# Exploring a nanobody interface on an addiction module antidote protein

A lone tryptophan, set in a helix among hydrophobic and charged neighbours, marks this site on an addiction module antidote protein from Enterobacterales. The binder is a 126-residue nanobody. All structures and binding changes here come from computation, not experiment.

Target sequence: MKMFNPPHAGEVIAGIMEDLNIGIRELARALAIAPSTASRMVSGTTTITPEMAIKLAAVLGSTPEMWLRIQATYSLEKAQKNVDLSKLNTSYKPQPLNS

Starting nanobody: DVQLVESGGGLVQAGGSLRVSCAASGRTSSLLQYGWFRQAPGKEREFVAAISLVDGSTYYADSVKGRFTISRDSAKNTVYLQMNSLKPEDTAVYYCAAQRLPFDAISFGAKMYAYWGQGTQVTVSS

Folding the sequences together gives this model.
Amino acid sequence: MKMFNPPHAGEVIAGIMEDLNIGIRELARALAIAPSTASRMVSGTTTITPEMAIKLAAVLGSTPEMWLRIQATYSLEKAQKNVDLSKLNTSYKPQPLNS
Amino acid sequence: DVQLVESGGGLVQAGGSLRVSCAASGRTSSLLQYGWFRQAPGKEREFVAAISLVDGSTYYADSVKGRFTISRDSAKNTVYLQMNSLKPEDTAVYYCAAQRLPFDAISFGAKMYAYWGQGTQVTVSS
Repeated sequence: MKMFNPPHAGEVIAGIMEDLNIGIRELARALAIAPSTASRMVSGTTTITPEMAIKLAAVLGSTPEMWLRIQATYSLEKAQKNVDLSKLNTSYKPQPLNS
Repeated sequence: DVQLVESGGGLVQAGGSLRVSCAASGRTSSLLQYGWFRQAPGKEREFVAAISLVDGSTYYADSVKGRFTISRDSAKNTVYLQMNSLKPEDTAVYYCAAQRLPFDAISFGAKMYAYWGQGTQVTVSS
């Protein structure tokens, strides 16, 4: 069993929006983006870019690096379900205890 | 709204063990950091332990390292503090706290947490 089930960044944004009692239109204005862009971001159908991470940090708090880390953690978890490691050549990996 | 409810406090003899629980309810799907704090009578609230849900990192005050373990059951939306080798100086009200956004630095300060429970009393007799 995996220890953690990380949320996508949109879930975090939606939670903050609930706490602030703001909707998609208010969020879009604050970030200077289209409402459709804000909606896709909150639903988790788009990836947080570095540019958006800077905006999110300025508007909602935390740091750009933390927003990107949230995205990366989610994306890695999701991708691990779809990556087939059995066909990979792993012979180049360092071997920590022998020669 | 987010609600945090602590349970599992009680009276225990020194050297004993106790597990306190923090059940989160409401809009909890994106709470990314939980912490335990404690406050003894006449003292300021102090950091005990934290867990980041971004990467699973755990953090402990020096006074509890090796004795206390923070953990999470995501299916039950519950955070635990397992307290072993209890000492009388561990006597306090234990508070669960939560935050949606972990800051880049470890958030040991109470001011960084947005949500708080009412606390559960832990009393360690000598």

Numbering runs sequentially along each chain, without an antibody scheme. The nanobody's CDR3 loop meets that tryptophan, target Trp67, along with Ile16, Asp19 and Ser62. CDR1 lies against target Pro7, Val12 and Glu18, and CDR2 against Arg69. Every mutation is in the nanobody, and each candidate is built from and compared with the reference, the best design so far.

## F103Y

CDR3 Phe103 rests against target Ser62. What does adding a hydroxyl do?

Prediction: The mutation is expected to enhance affinity, and this candidate becomes the reference. Tyr103 keeps the packing and adds a hydrogen bond to the Ser62 backbone, a plausible source of the gain. Nanobody Ser29 also picks up a hydrogen bond to target Glu11.

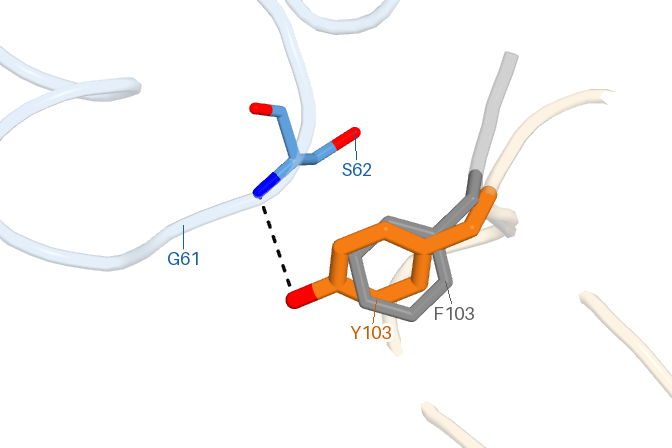
F103Y beside target Gly61 and Ser62, with the old side chain gray, the new one orange and target residues blue. Only one of the repeated predictions is pictured each time, with dashes for its possible hydrogen bonds; the text goes by what most predictions agree on, which may be fewer bonds.

## R27G/L53F/P102L

Arg27 in CDR1 touches target Ala14 and forms a salt bridge with Glu18, while Leu53 in CDR2 meets target Phe4. CDR3 Pro102 lies on target Met66 and hydrogen-bonds through its backbone to Ser62. How does replacing all three fare?

Prediction: The candidate ranks far worse, with no reliable binding pose. Glycine cannot form the salt bridge, and losing proline may loosen CDR3, but the effects cannot be separated.

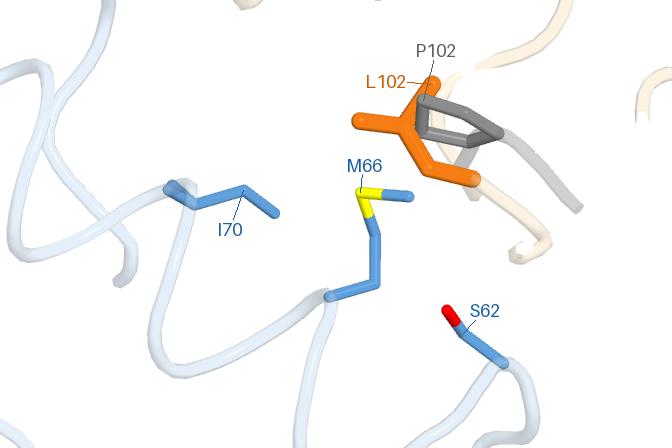
P102L with target Ser62, Met66 and Ile70.

## L53F/V54D/R100H

Leu53 contacts target Phe4, and its neighbour Val54 contacts Met66, Arg69 and, by a backbone hydrogen bond, Thr73. CDR3 Arg100 lies along target Gly15 and Ile16 and pairs with Asp19. What follows when these change together?

Prediction: The modelled interface deteriorates. Asp54 forms a salt bridge with Arg69 but gives up valine's other contacts, and Phe53 finds no stable partner. His100 keeps the packing and hydrogen-bonds to Asp19 and the Gly15 backbone. Nanobody Ser30 loses Glu11, and Pro102 its bond to Ser62. The new polar contacts may not repay these losses.

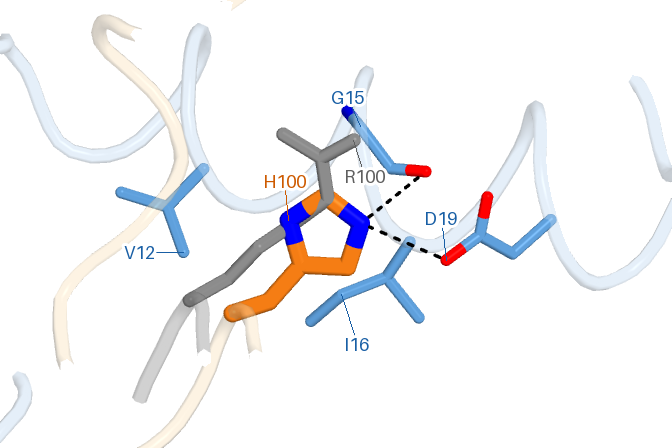
R100H with target Val12, Gly15, Ile16 and Asp19.

## Y103S

Tyr103 both packs against and hydrogen-bonds to target Ser62. What happens with a smaller hydroxyl-bearing residue?

Prediction: Serine is expected to reduce affinity, and the complex cannot be modelled with confidence. A hydroxyl alone seems insufficient, since the ring probably supplies both reach and packing surface.

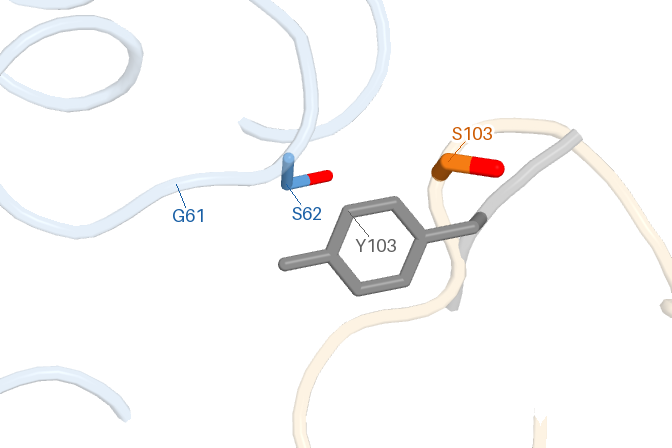
Y103S with target Gly61 and Ser62.

## L32V/G56F/R100S

CDR1 Leu32 contacts target Pro7 and Ile70, CDR2 Gly56 grazes Met1, and Arg100 spans Gly15, Ile16 and Asp19. What comes of shrinking two side chains and enlarging another?

Prediction: The combination is predicted to be severely damaging, and no dependable pose emerges. The shorter residues at 32 and 100 may fall short of their partners, though Phe56 could also contribute.

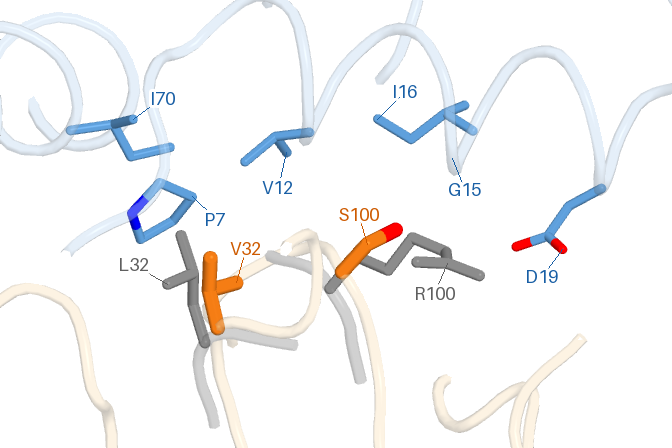
R100S and L32V with target Pro7, Val12, Gly15, Ile16, Asp19 and Ile70.

## S30F

Ser30 in CDR1 sits against target Glu11 and Val12. How does an aromatic ring do here?

Prediction: This single mutation ranks far worse and leaves the nanobody's placement uncertain. The likely reason is that phenylalanine needs more room than this helix face offers.

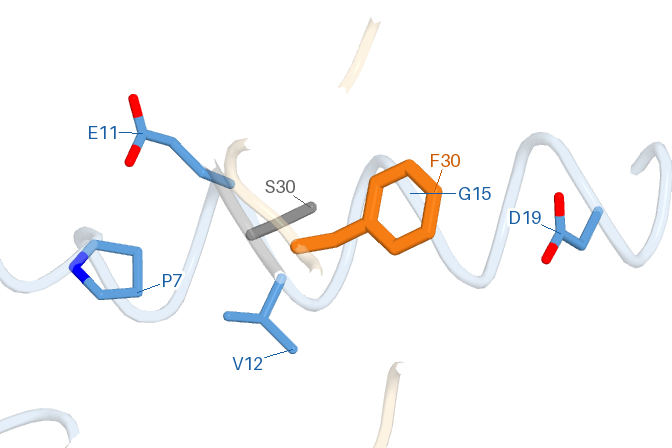
S30F with target Pro7, Glu11, Val12, Gly15 and Asp19.

## R27H/R100H/Y103H

Arg27 and Arg100 form salt bridges with target Glu18 and Asp19, and Tyr103 bonds to Ser62. What if all three become histidine?

Prediction: A large loss of affinity is expected, with no credible pose. Histidine is shorter than either original residue and mostly neutral at physiological pH, so several polar contacts may weaken at once.

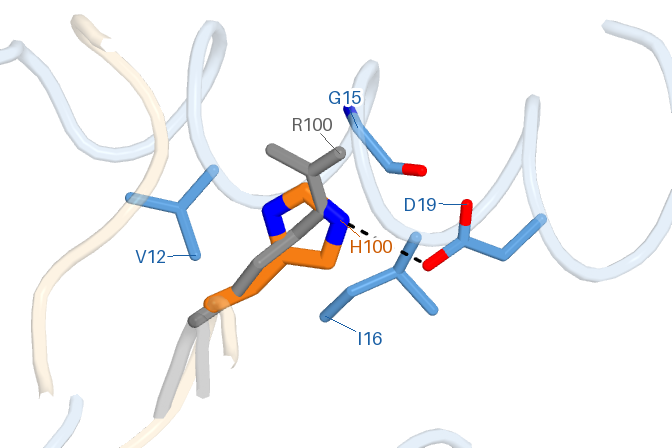
R100H with target Val12, Gly15, Ile16 and Asp19.

## S30T/R100H/I106G

Ser30 touches target Glu11 and Val12, and Arg100 touches Gly15, Ile16 and Asp19. CDR3 Ile106 has no lasting target contact. Where does this trio rank?

Prediction: It ranks better, and all three mutations enter the reference. Thr30 keeps serine's partners, while His100 keeps the packing and replaces the Asp19 salt bridge with a hydrogen bond. Gly106 stays clear of the target, and nanobody Ser29 loses its bond to Glu11. These contacts do not explain the gain, but they suggest that position 100 can manage without a full charge.

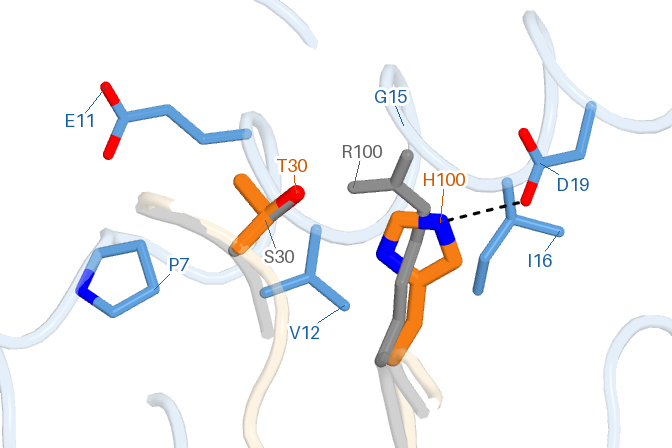
R100H and S30T with target Pro7, Glu11, Val12, Gly15, Ile16 and Asp19.

## Q99L

Gln99 in CDR3 makes no consistent contact with the target. What does leucine do in its place?

Prediction: The modelled interface deteriorates sharply. Leu99 makes no consistent contact either, and nanobody Thr30 loses target Val12. That hardly accounts for so large a drop, and glutamine may help support the loops from within.

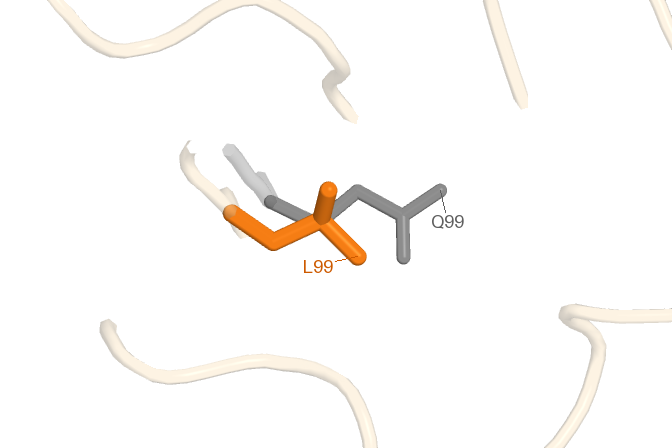
Q99L, with no target residue near enough to be drawn.

## L101F/Y103Q/D104G

Leu101 nestles among target Ile16, Gly61, Ser62 and Trp67. Tyr103 bonds to Ser62, and Asp104 brushes Met66 and Arg69. How does CDR3 respond to changing all three?

Prediction: The candidate ranks far worse and yields no trustworthy pose. Phenylalanine may crowd leucine's niche, glutamine lacks tyrosine's ring, and glycine adds flexibility. Any of these could be responsible.

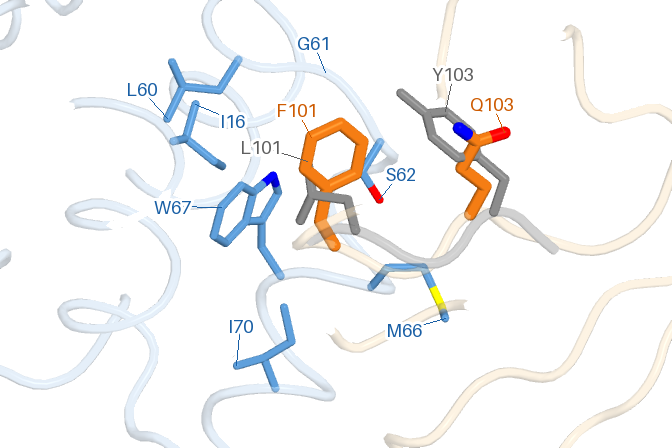
L101F and Y103Q with target Ile16, Leu60, Gly61, Ser62, Met66, Trp67 and Ile70.

## L32I

Leu32 bridges target Pro7 and Ile70. What difference does its isomer make?

Prediction: Isoleucine is predicted to be highly damaging. It touches Val12 instead of leucine's two partners. Nanobody Thr30 gains target Gly15 and Val54 gains Thr73, but nanobody Asp55 loses its salt bridge with Arg69. Branching nearer the backbone appears to shift the fit, so shape matters as well as hydrophobicity.

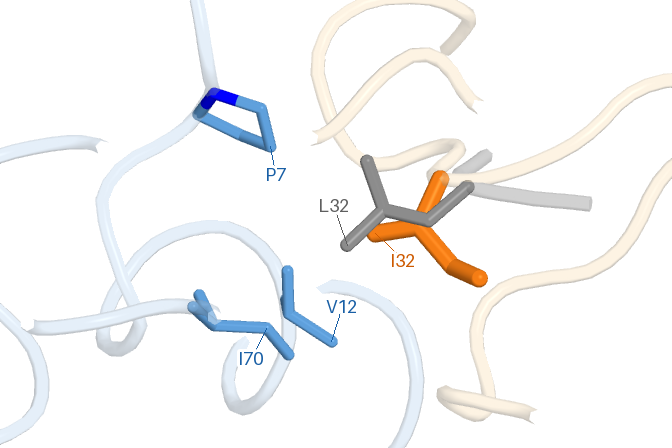
L32I with target Pro7, Val12 and Ile70.

## T30Y/L53A/D55E

Thr30 meets target Glu11 and Val12, Leu53 now has no stable partner, and CDR2 Asp55 pairs with target Arg69. What do these substitutions bring?

Prediction: They are expected to reduce affinity greatly. Tyr30 retains only Glu11, although nanobody Leu32 picks up Val12. Ala53 skims Phe4, and Glu55 lies against Arg69 without a salt bridge. Bulk at 30 is a plausible culprit, given the result for S30F.

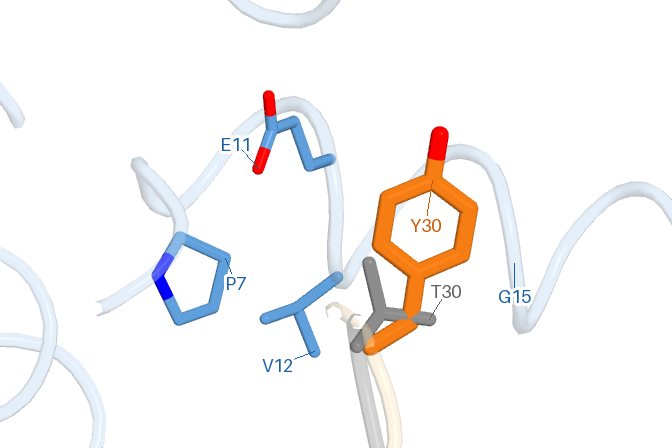
T30Y with target Pro7, Glu11, Val12 and Gly15.

## S52N/V54I/D55L

In CDR2, Ser52 has no regular target contact, Val54 rests on target Met66 and Arg69, and Asp55 forms the salt bridge with Arg69. What happens when this stretch is rewritten?

Prediction: The modelled interface improves greatly, and the reference takes on all three mutations. Ile54 reaches Phe4, Met66, Arg69, Ile70 and Thr73, Leu55 covers Met66 and Arg69, and Asn52 just touches Met66. Nanobody Thr30 gains Pro7, and Pro102 gains Ile70. Broader nonpolar packing probably outweighs the lost salt bridge, as arginine's long carbon chain can also serve as a packing surface. No one mutation can be given the credit.

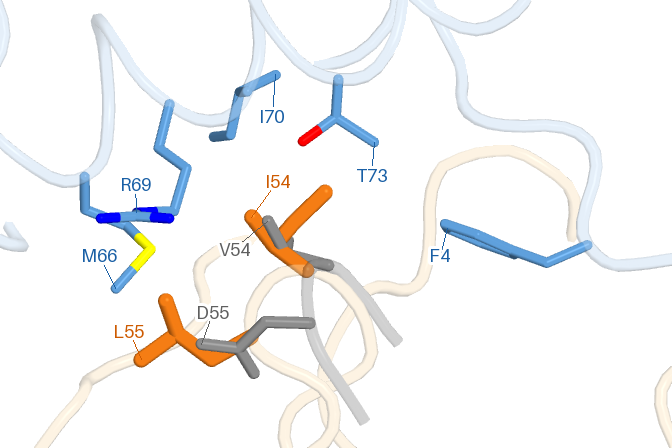
V54I and D55L with target Phe4, Met66, Arg69, Ile70 and Thr73.

## R27K/T30Y/Y115F

Arg27 pairs with target Glu18, Thr30 contacts Pro7, Glu11 and Val12, and CDR3 Tyr115 hydrogen-bonds to Asp19. How do two conservative swaps and a larger residue compare?

Prediction: Together they rank far worse. Lys27 preserves the salt bridge, but Tyr30 holds only Glu11, and Phe115, lacking a hydroxyl, makes just glancing contact with Asp19. Either loss could matter.

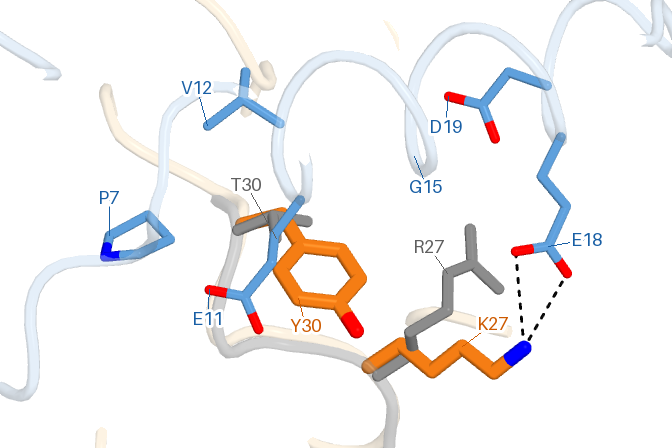
T30Y and R27K with target Pro7, Glu11, Val12, Gly15, Glu18 and Asp19.

## T30S/L55E/G56D

Thr30 touches target Pro7, Glu11 and Val12, and Leu55 covers Met66 and Arg69. Gly56 has no persistent contact. What is the effect of restoring serine and adding two acids?

Prediction: Affinity is expected to fall. Ser30 loses Pro7, Glu55 keeps leucine's partners but forms no salt bridge, and Asp56 touches target Met1 and bonds to its backbone. Nanobody Pro102 loses Ile70, and Tyr103 its hydrogen bond to Ser62. The new contact seemingly cannot offset these scattered losses.

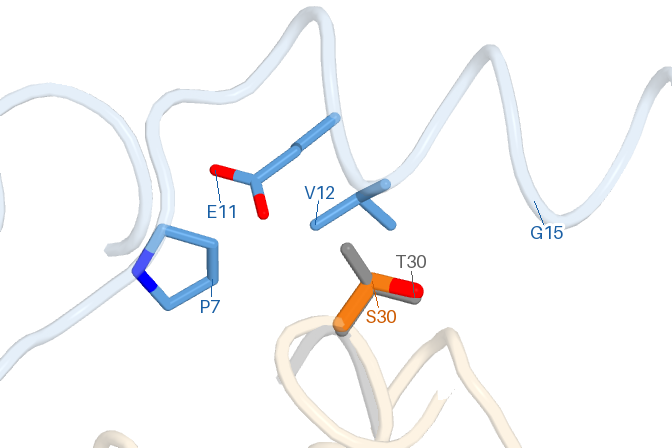
T30S with target Pro7, Glu11, Val12 and Gly15.

## T30L

Thr30 sits among target Pro7, Glu11 and Val12. How does a longer, nonpolar side chain fare?

Prediction: Leucine ranks worse. It keeps Pro7 and Glu11 but loses Val12, as tyrosine did, which suggests that larger residues cannot settle as closely against this helix.

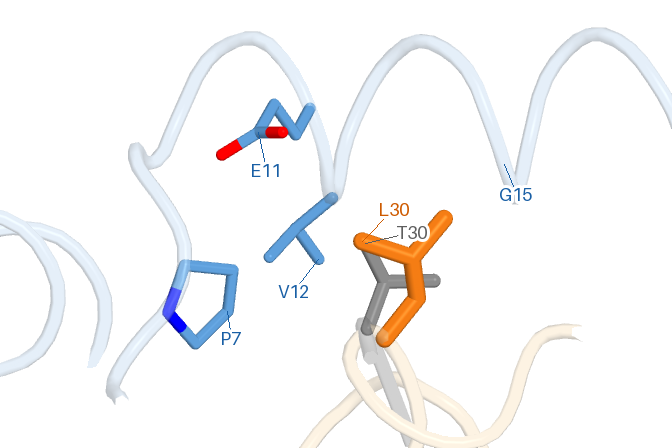
T30L with target Pro7, Glu11, Val12 and Gly15.

## The resulting design

The best design carries S30T/S52N/V54I/D55L/R100H/F103Y/I106G. It ranks far better than the starting nanobody, and its interface is modelled with confidence.

Final nanobody: DVQLVESGGGLVQAGGSLRVSCAASGRTSTLLQYGWFRQAPGKEREFVAAINLILGSTYYADSVKGRFTISRDSAKNTVYLQMNSLKPEDTAVYYCAAQHLPYDAGSFGAKMYAYWGQGTQVTVSS

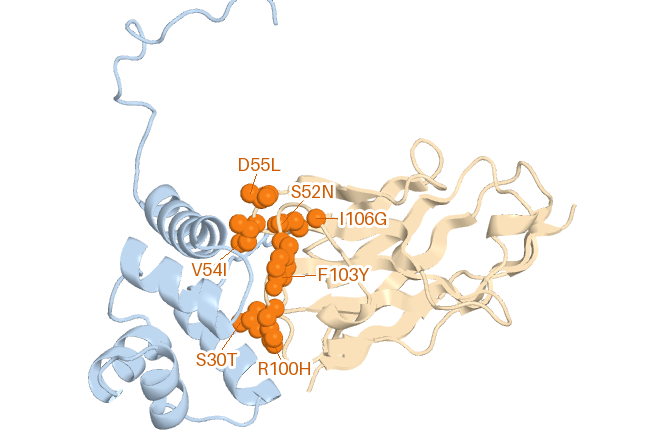
The whole final complex, with the target pale blue, the nanobody pale orange and the changed side chains as orange spheres.

## What this target wants

The predictions favor nonpolar packing across target Phe4, Met66, Arg69, Ile70 and Thr73, supplied by isoleucine at nanobody position 54 and leucine at 55. In CDR1, they favor a small residue such as threonine at 30, against Val12, and leucine at 32, reaching Pro7 and Ile70. In CDR3, tyrosine at 103 offers both a ring and a hydrogen bond to the Ser62 backbone.

The best model also keeps Leu101 against target Trp67 and Pro102 against Met66 and Ser62. It meets target Glu18 with a positive charge at 27, and Asp19 with hydrogen bonds from His100 and Tyr115. These positions were changed only in combinations, so their individual importance is less certain.

The predictions argue against bulk at 30, isoleucine at 32, serine at 103 and leucine at 99, even though 99 has no steady target contact. More tentatively, they discourage introducing acids at 54 or 55 simply because Arg69 is positive.